A phenylalanine on a helix of the sulfurtransferase complex subunit TusB, from Pseudomonadota, lay within the site covered by a 94-residue helical minibinder. The site extended from that helix onto nearby strands and loops. All structures and binding outcomes described here were computed, and none was measured.

Target sequence: MTLHLLSRMIETREVAALLNATLRPGDTCLFIQSGVYLAVNNRFGELFSSPVSETVNFRALADHVSARGLSDLLAPKIHTIDYTEFVTLSAENDKCITW

Starting binder sequence: MSLFEEFSKLVDEMIEGIENPEVREEIKALMKMFMTGAKEFKGEEGAKLAIKASIKILKSMAESASFYDPEKAEILKEFVKEFEEFLEEYEKKH

The predicted pose of the binder on its target:
């Protein structure tokens, strides 16, 4: 399983298309830092509209979401995690891709 | 000194060596996340988990940065190298 780390805004259609083409069932997308803005309802739906996204796990770091005032704006599929879960998730995935 | 403290000291020393303040602050924030998250685990296991997790993430960040910020990519690769050497020394002793 691959961990996809989203730590920055994705501003180009080319990067968004490559991300979606790279996703596989059971993968995890983790939003941290400025990347948490991609987890907000409108942006999330635009970025992750393909069928494969129904089989992907979406996580956001709770402290980074709350620090930016986004807690009430997250897309329904997003589940927040704490720092301990972040460490476990990072260590347990065989492969990590940063976008 | 515990393994966690030894690793933390290495991290602090390497961060202080980063001249680019934007990269320094980014790596500092990232390492704080790993160290904070690892505190819930038992001593050596927490440190080992933090080291393994940070190596994996720093590798992926270095690969990504190579396309847009080669200086940042090289700094990240240096961290990976030092952390891998640190972990290898730990594993040889245990």

In the starting model, binder helix 2 lay against the target's Tyr83, Thr84 and Phe86, while helix 3 ran past the target's Ser90 and Ala91 toward Thr98. Each substitution was made in the working design, the best binder up to that point.

## Round 1: Ala53 to Tyr

Binder Ala53, in helix 3, rested against target Ser90 and Ala91. With tyrosine there, predicted affinity fell sharply. The ring gained no new partners, and binder Leu49 and Lys56 lost contacts with target Ala91, suggesting that its bulk pushed the helices apart.

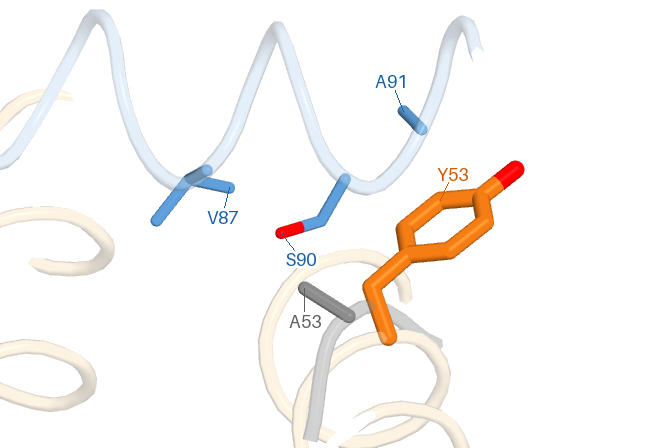
Ala53 to Tyr, with the old side chain in gray, the new one in orange, and target Val87, Ser90 and Ala91 in blue. These views use one predicted model apiece and draw its polar contacts as dashes; the text follows the consensus of the predictions, so the two can differ.

## Round 2: Ile57 to Val

Ile57, a turn further along binder helix 3, touched target Ser90. Shortening it to valine improved predicted binding, and the substitution was carried forward. Val57 met target Leu5 instead, while binder Phe41 gained target Val87 and binder Ser64 lost its hydrogen bond to the target's Thr98 backbone. The smaller hydrophobic side chain may have let the helix settle more comfortably.

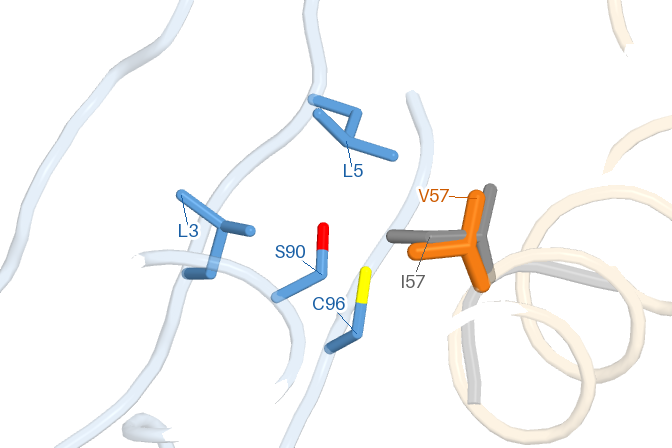
Ile57 to Val, shown with target Leu3, Leu5, Ser90 and Cys96.

## Round 3: Lys56 to Gly

From helix 3, binder Lys56 hydrogen-bonded to the target backbone at Ser90, Ala91 and Asn93 and lay against Cys96. The glycine variant ranked worse. Gly56 only grazed Cys96. A lysine amine suits the exposed carbonyls at the end of a helix, so losing those bonds was the likely cost.

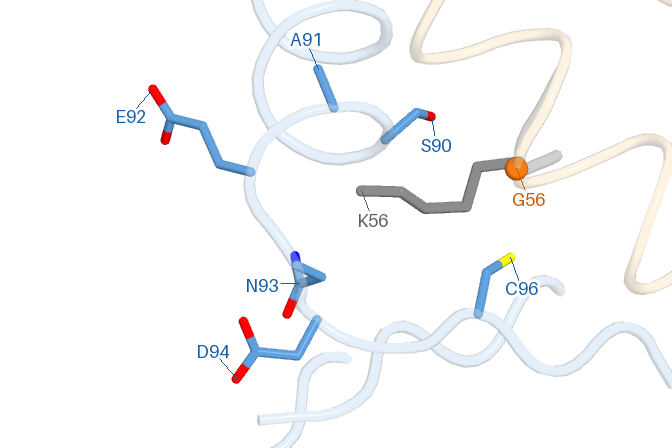
Lys56 to Gly, beside target Ser90, Ala91, Asn93 and Cys96.

## Round 4: Lys56 to His

Histidine next replaced the same backbone-binding lysine. Predicted binding was reduced. His56 kept a hydrogen bond to the target's Ser90 backbone and touched Ala91, but was probably too short to reproduce the lysine's other bonds.

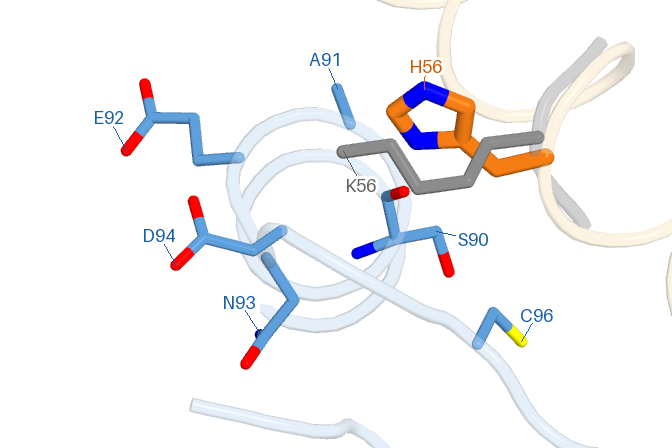
Lys56 to His, with the target segment from Ser90 to Asp94 and Cys96.

## Round 5: Ala53 to Leu

Leucine took the place of binder Ala53, opposite target Ser90 and Ala91. The design ranked far worse. Although Leu53 also reached target Val87, binder Leu49 and Lys56 lost contacts with Ala91, as they had with tyrosine. The space appeared too tight for a large side chain, aromatic or aliphatic.

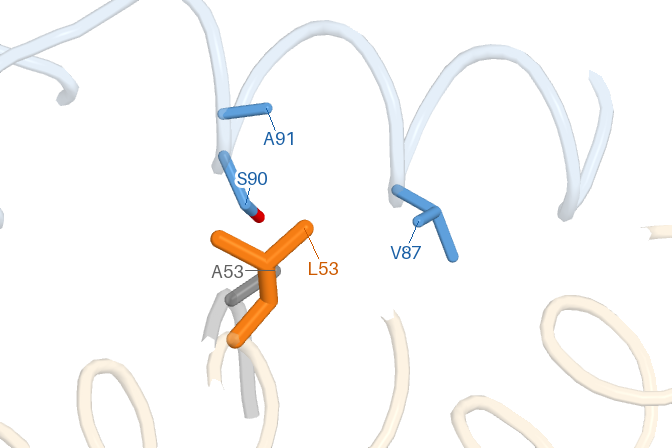
Ala53 to Leu, facing target Val87, Ser90 and Ala91.

## Round 6: Val57 to Phe

Binder Val57, which contacted target Leu5, was enlarged to phenylalanine. The modelled interface deteriorated greatly. The ring reached target Leu3, Leu5, Phe86, Ser90, Cys96 and Thr98, but binder Gly37 and Glu40 lost their contacts with target Thr84. It probably overfilled the space and shifted helix 2, a reminder that more contact need not mean a better fit.

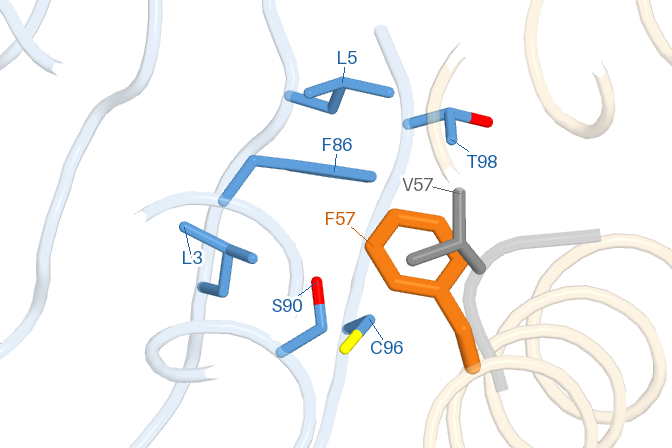
Val57 to Phe, among target Leu3, Leu5, Phe86, Ser90, Cys96 and Thr98.

## Round 7: Met33 to Ile

Met33, in binder helix 2, nestled among target Ile32, Leu61, His64, Tyr83 and Phe86. Predicted affinity fell when it became isoleucine. The new residue kept all those partners except Ile32, suggesting that this largely hydrophobic pocket suited methionine's longer, flexible chain.

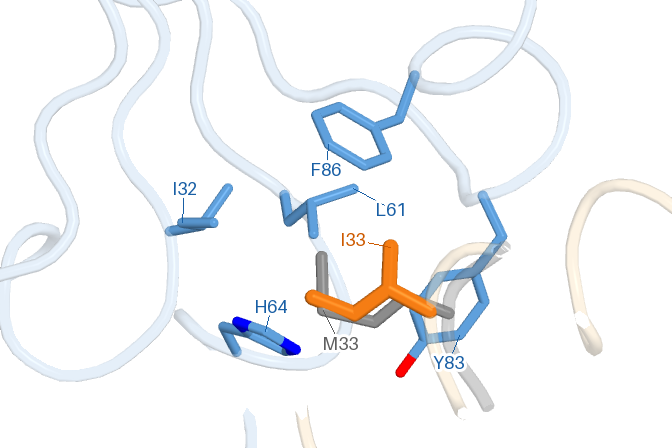
Met33 to Ile, with target Ile32, Leu61, His64, Tyr83 and Phe86.

## Round 8: Phe41 to Arg

Binder Phe41, in the loop after helix 2, covered target Thr84 and Val87. Arginine ranked worse. It hydrogen-bonded to target Thr88 and the Thr84 backbone but gave up Val87. The polar bonds, which must compete with water, apparently did not repay the lost hydrophobic contact.

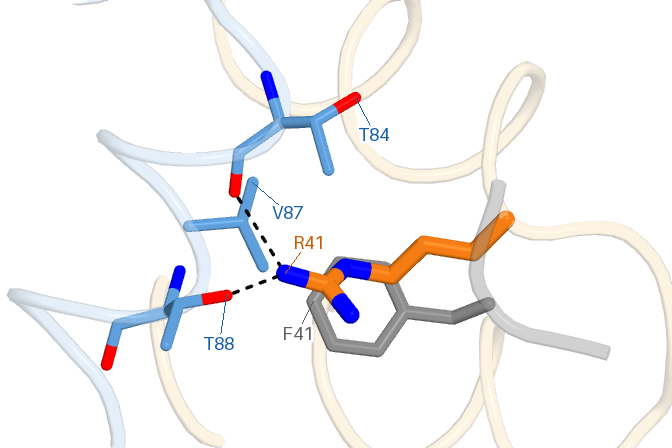
Phe41 to Arg, near target Thr84, Val87 and Thr88.

## Round 9: Gly37 to Tyr

Gly37, in binder helix 2, hydrogen-bonded through its backbone to target Thr84. Tyrosine left predicted binding essentially unchanged and was not kept. Its ring lay on target Thr84 and Val87, and binder Glu40 gained a hydrogen bond to target Tyr83, while binder Phe41 lost Val87. Gains and losses may have cancelled.

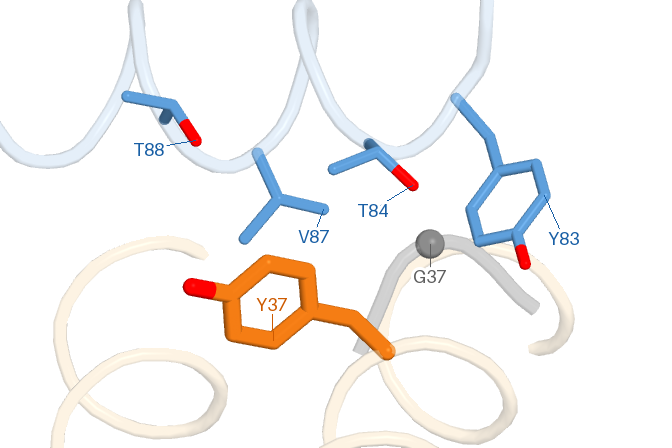
Gly37 to Tyr, alongside target Tyr83, Thr84, Val87 and Thr88.

## Round 10: Met61 to Leu

Binder Met61, in helix 3, leaned on target Thr98. Changing it to leucine greatly reduced predicted binding. Leu61 still touched Thr98, and neighbouring binder Ser60 traded contact with target Ile97 for hydrogen bonds to the target backbone. These changes did not explain so large a drop.

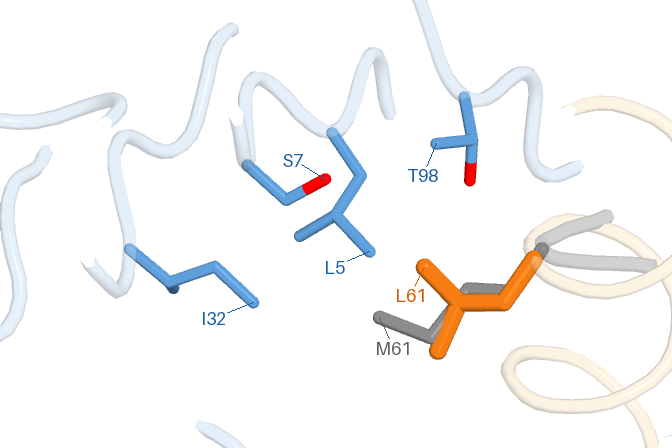
Met61 to Leu, shown with target Leu5, Ser7, Ile32 and Thr98.

## Round 11: Gly37 to Phe

Phenylalanine replaced binder Gly37, the backbone partner of target Thr84. Predicted affinity fell steeply. Like tyrosine, the ring met target Thr84 and Val87 at the expense of binder Phe41, but binder Glu40 gained no bond to target Tyr83. It may have crowded the site with less compensation, though the contacts left the size of the difference unclear.

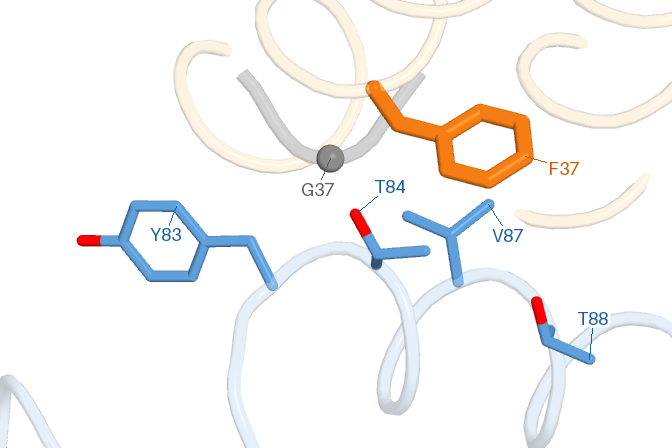
Gly37 to Phe, alongside target Tyr83, Thr84, Val87 and Thr88.

## Round 12: Met61 to Ser

Binder Met61, against target Thr98, was cut back to serine. The variant ranked worse. Ser61 scarcely reached Thr98, so lost packing was a plausible cause here, although leucine had shown that touching Thr98 was not sufficient.

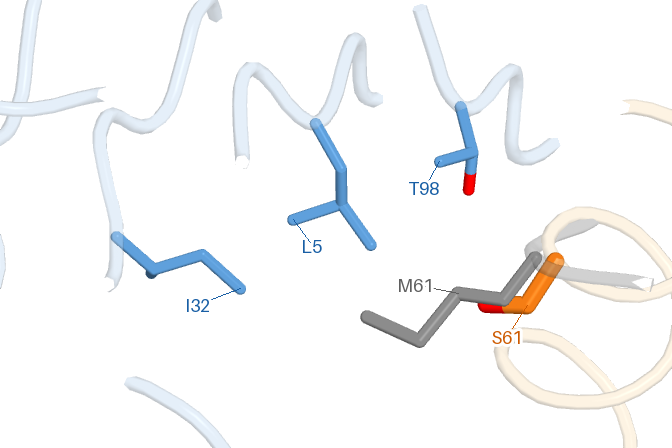
Met61 to Ser, with target Leu5, Ile32 and Thr98.

## Round 13: Ser64 to Gly

Ser64, late in binder helix 3, also rested on target Thr98. With glycine, the modelled interface deteriorated severely. Little of the Thr98 contact remained, and glycine's flexibility may also have loosened this part of the helix.

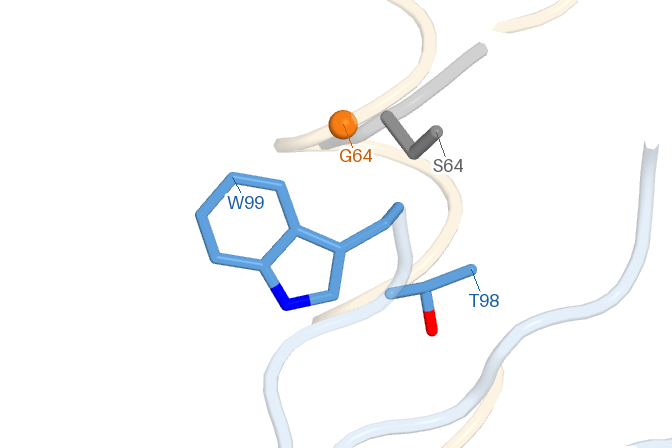
Ser64 to Gly, next to target Thr98 and Trp99.

## Round 14: Ala53 to Gly

This substitution removed the methyl group that binder Ala53 presented to target Ser90 and Ala91. Predicted affinity rose, and Gly53 joined Val57 in the working design. Glycine itself made only faint contact, but binder Phe34 gained target Ser90. Given the tyrosine and leucine results, relief of crowding seemed likely. The gain came despite lost hydrogen bonds from binder Gly37 to target Thr84 and from binder Lys56 to target Ser90.

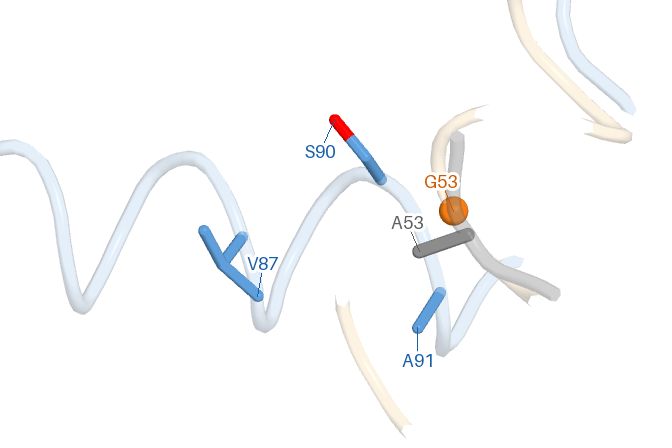
Ala53 to Gly, facing target Val87, Ser90 and Ala91.

## Round 15: Val57 to Lys

Lysine replaced binder Val57, beside target Leu5. The result ranked far below the working design. Lys57 kept the Leu5 contact and hydrogen-bonded to target Thr98, but burying a charge in mostly nonpolar surroundings probably cost more than that bond returned.

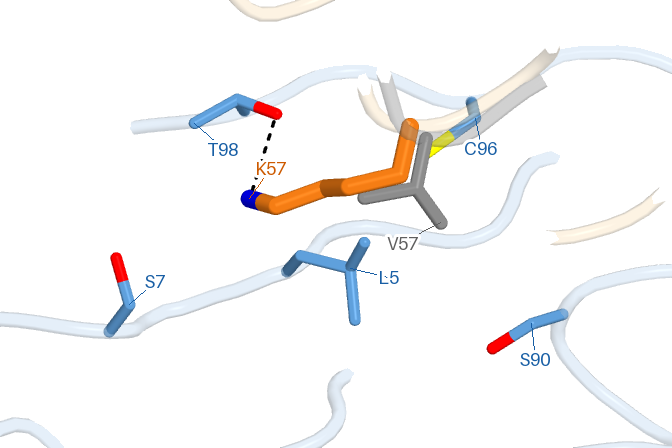
Val57 to Lys, among target Leu5, Ser7, Ser90, Cys96 and Thr98.

## Round 16: Ala50 to Phe

Binder Ala50, in helix 3, only brushed target Val87. Phenylalanine made no appreciable difference to predicted binding, and alanine stayed. The ring also hardly met Val87, which exchanged binder Phe41 for Leu49 as a partner. Position 50 seemed peripheral to the interface.

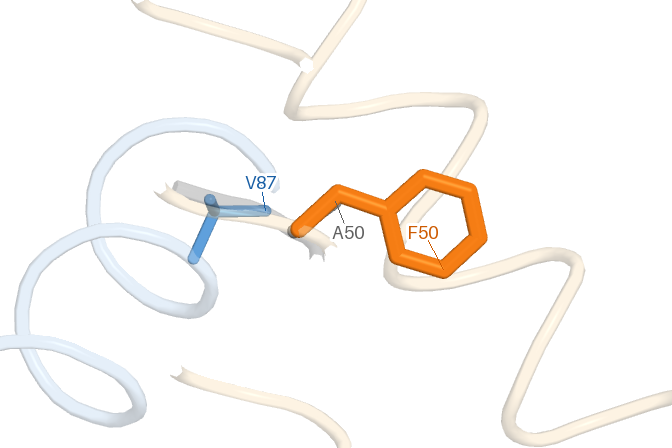
Ala50 to Phe, near target Val87.

## Round 17: Met33 to Glu

Binder Met33, now contacting target Ile32, His64, Tyr83 and Phe86, was changed to glutamate. Predicted binding was reduced. Glu33 hydrogen-bonded to His64 and Tyr83 but, like isoleucine, lost target Ile32. That loss and the cost of partly burying a carboxylate probably outweighed the new bonds.

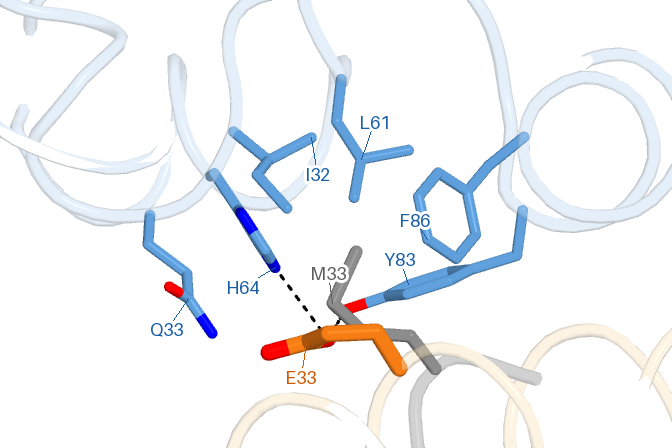
Met33 to Glu, with target Ile32, His64, Tyr83 and Phe86.

## Round 18: Met61 to Asn

Asparagine was placed where binder Met61 met target Thr98. The design ranked about the same, and methionine was retained. Asn61 both touched Thr98 and hydrogen-bonded to it, which neither leucine nor serine had managed. That bond may have offset the loss of hydrophobic surface.

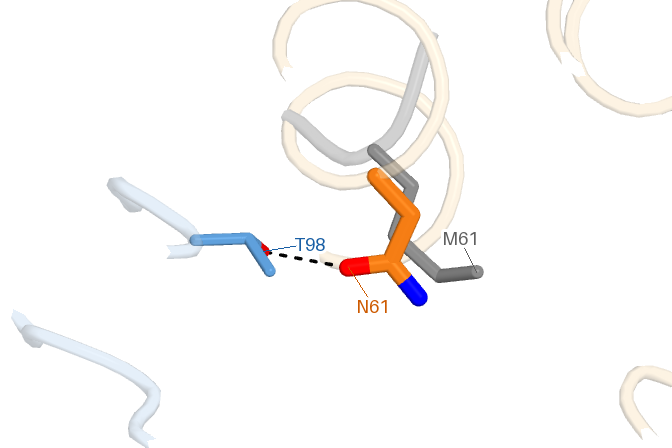
Met61 to Asn, beside target Thr98.

## Round 19: Ala38 to Val

Ala38, in binder helix 2, had only marginal contact with target Val87. On substitution with valine, the modelled interface deteriorated. Val38 remained marginal, while contacts shifted around binder Met33, Phe34 and Phe41. The cause may have been indirect, since valine is bulkier than alanine and less suited to a helix.

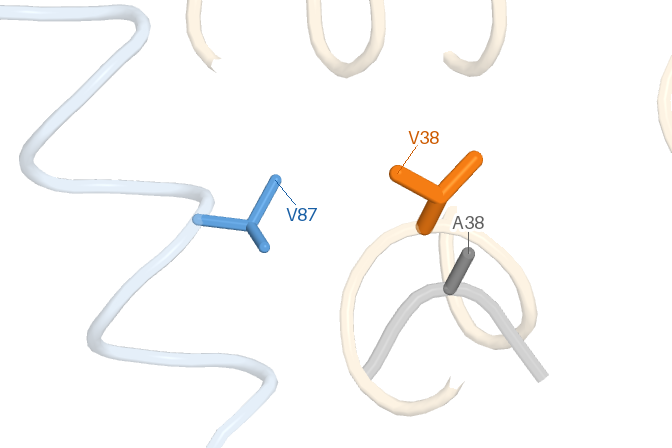
Ala38 to Val, near target Val87.

## The final design

The best design came from round 14 and carried Ile57 to Val and Ala53 to Gly. It ranked far better than the start, and its interface was predicted with confidence.

Final binder sequence: MSLFEEFSKLVDEMIEGIENPEVREEIKALMKMFMTGAKEFKGEEGAKLAIKGSIKVLKSMAESASFYDPEKAEILKEFVKEFEEFLEEYEKKH

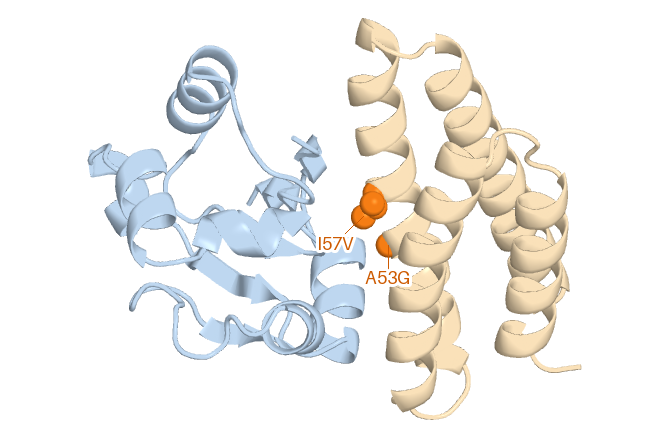
The final complex, with the target in pale blue, the binder in pale orange, and the substituted positions 53 and 57 as orange spheres.

## What the target wants from a binder

The predictions favored hydrophobic contact from binder helix 2 and the following loop. Flexible Met33 suited the pocket formed by target Ile32, His64, Tyr83 and Phe86, and aromatic Phe41 suited target Thr84 and Val87. Along helix 3, they favored a long hydrogen-bond donor, Lys56, for the target backbone at Ala91 and Asn93, and methionine or asparagine at 61 against target Thr98. Binder Phe34, Thr36, Leu49, Ser60 and Tyr68 also made contacts but were never varied.

Where helix 3 passed the target's Ser90, Ala91 and Leu5, the predictions favored small residues: glycine at 53 and valine at 57. They argued against bulk at either position, and against the charged residues tried at 33, 41 and 57, even though each made new hydrogen bonds. Phenylalanine at 37, valine at 38, leucine or serine at 61 and glycine at 64 were also disfavored. Overall, the modelled site preferred a close, uncrowded fit to added contacts.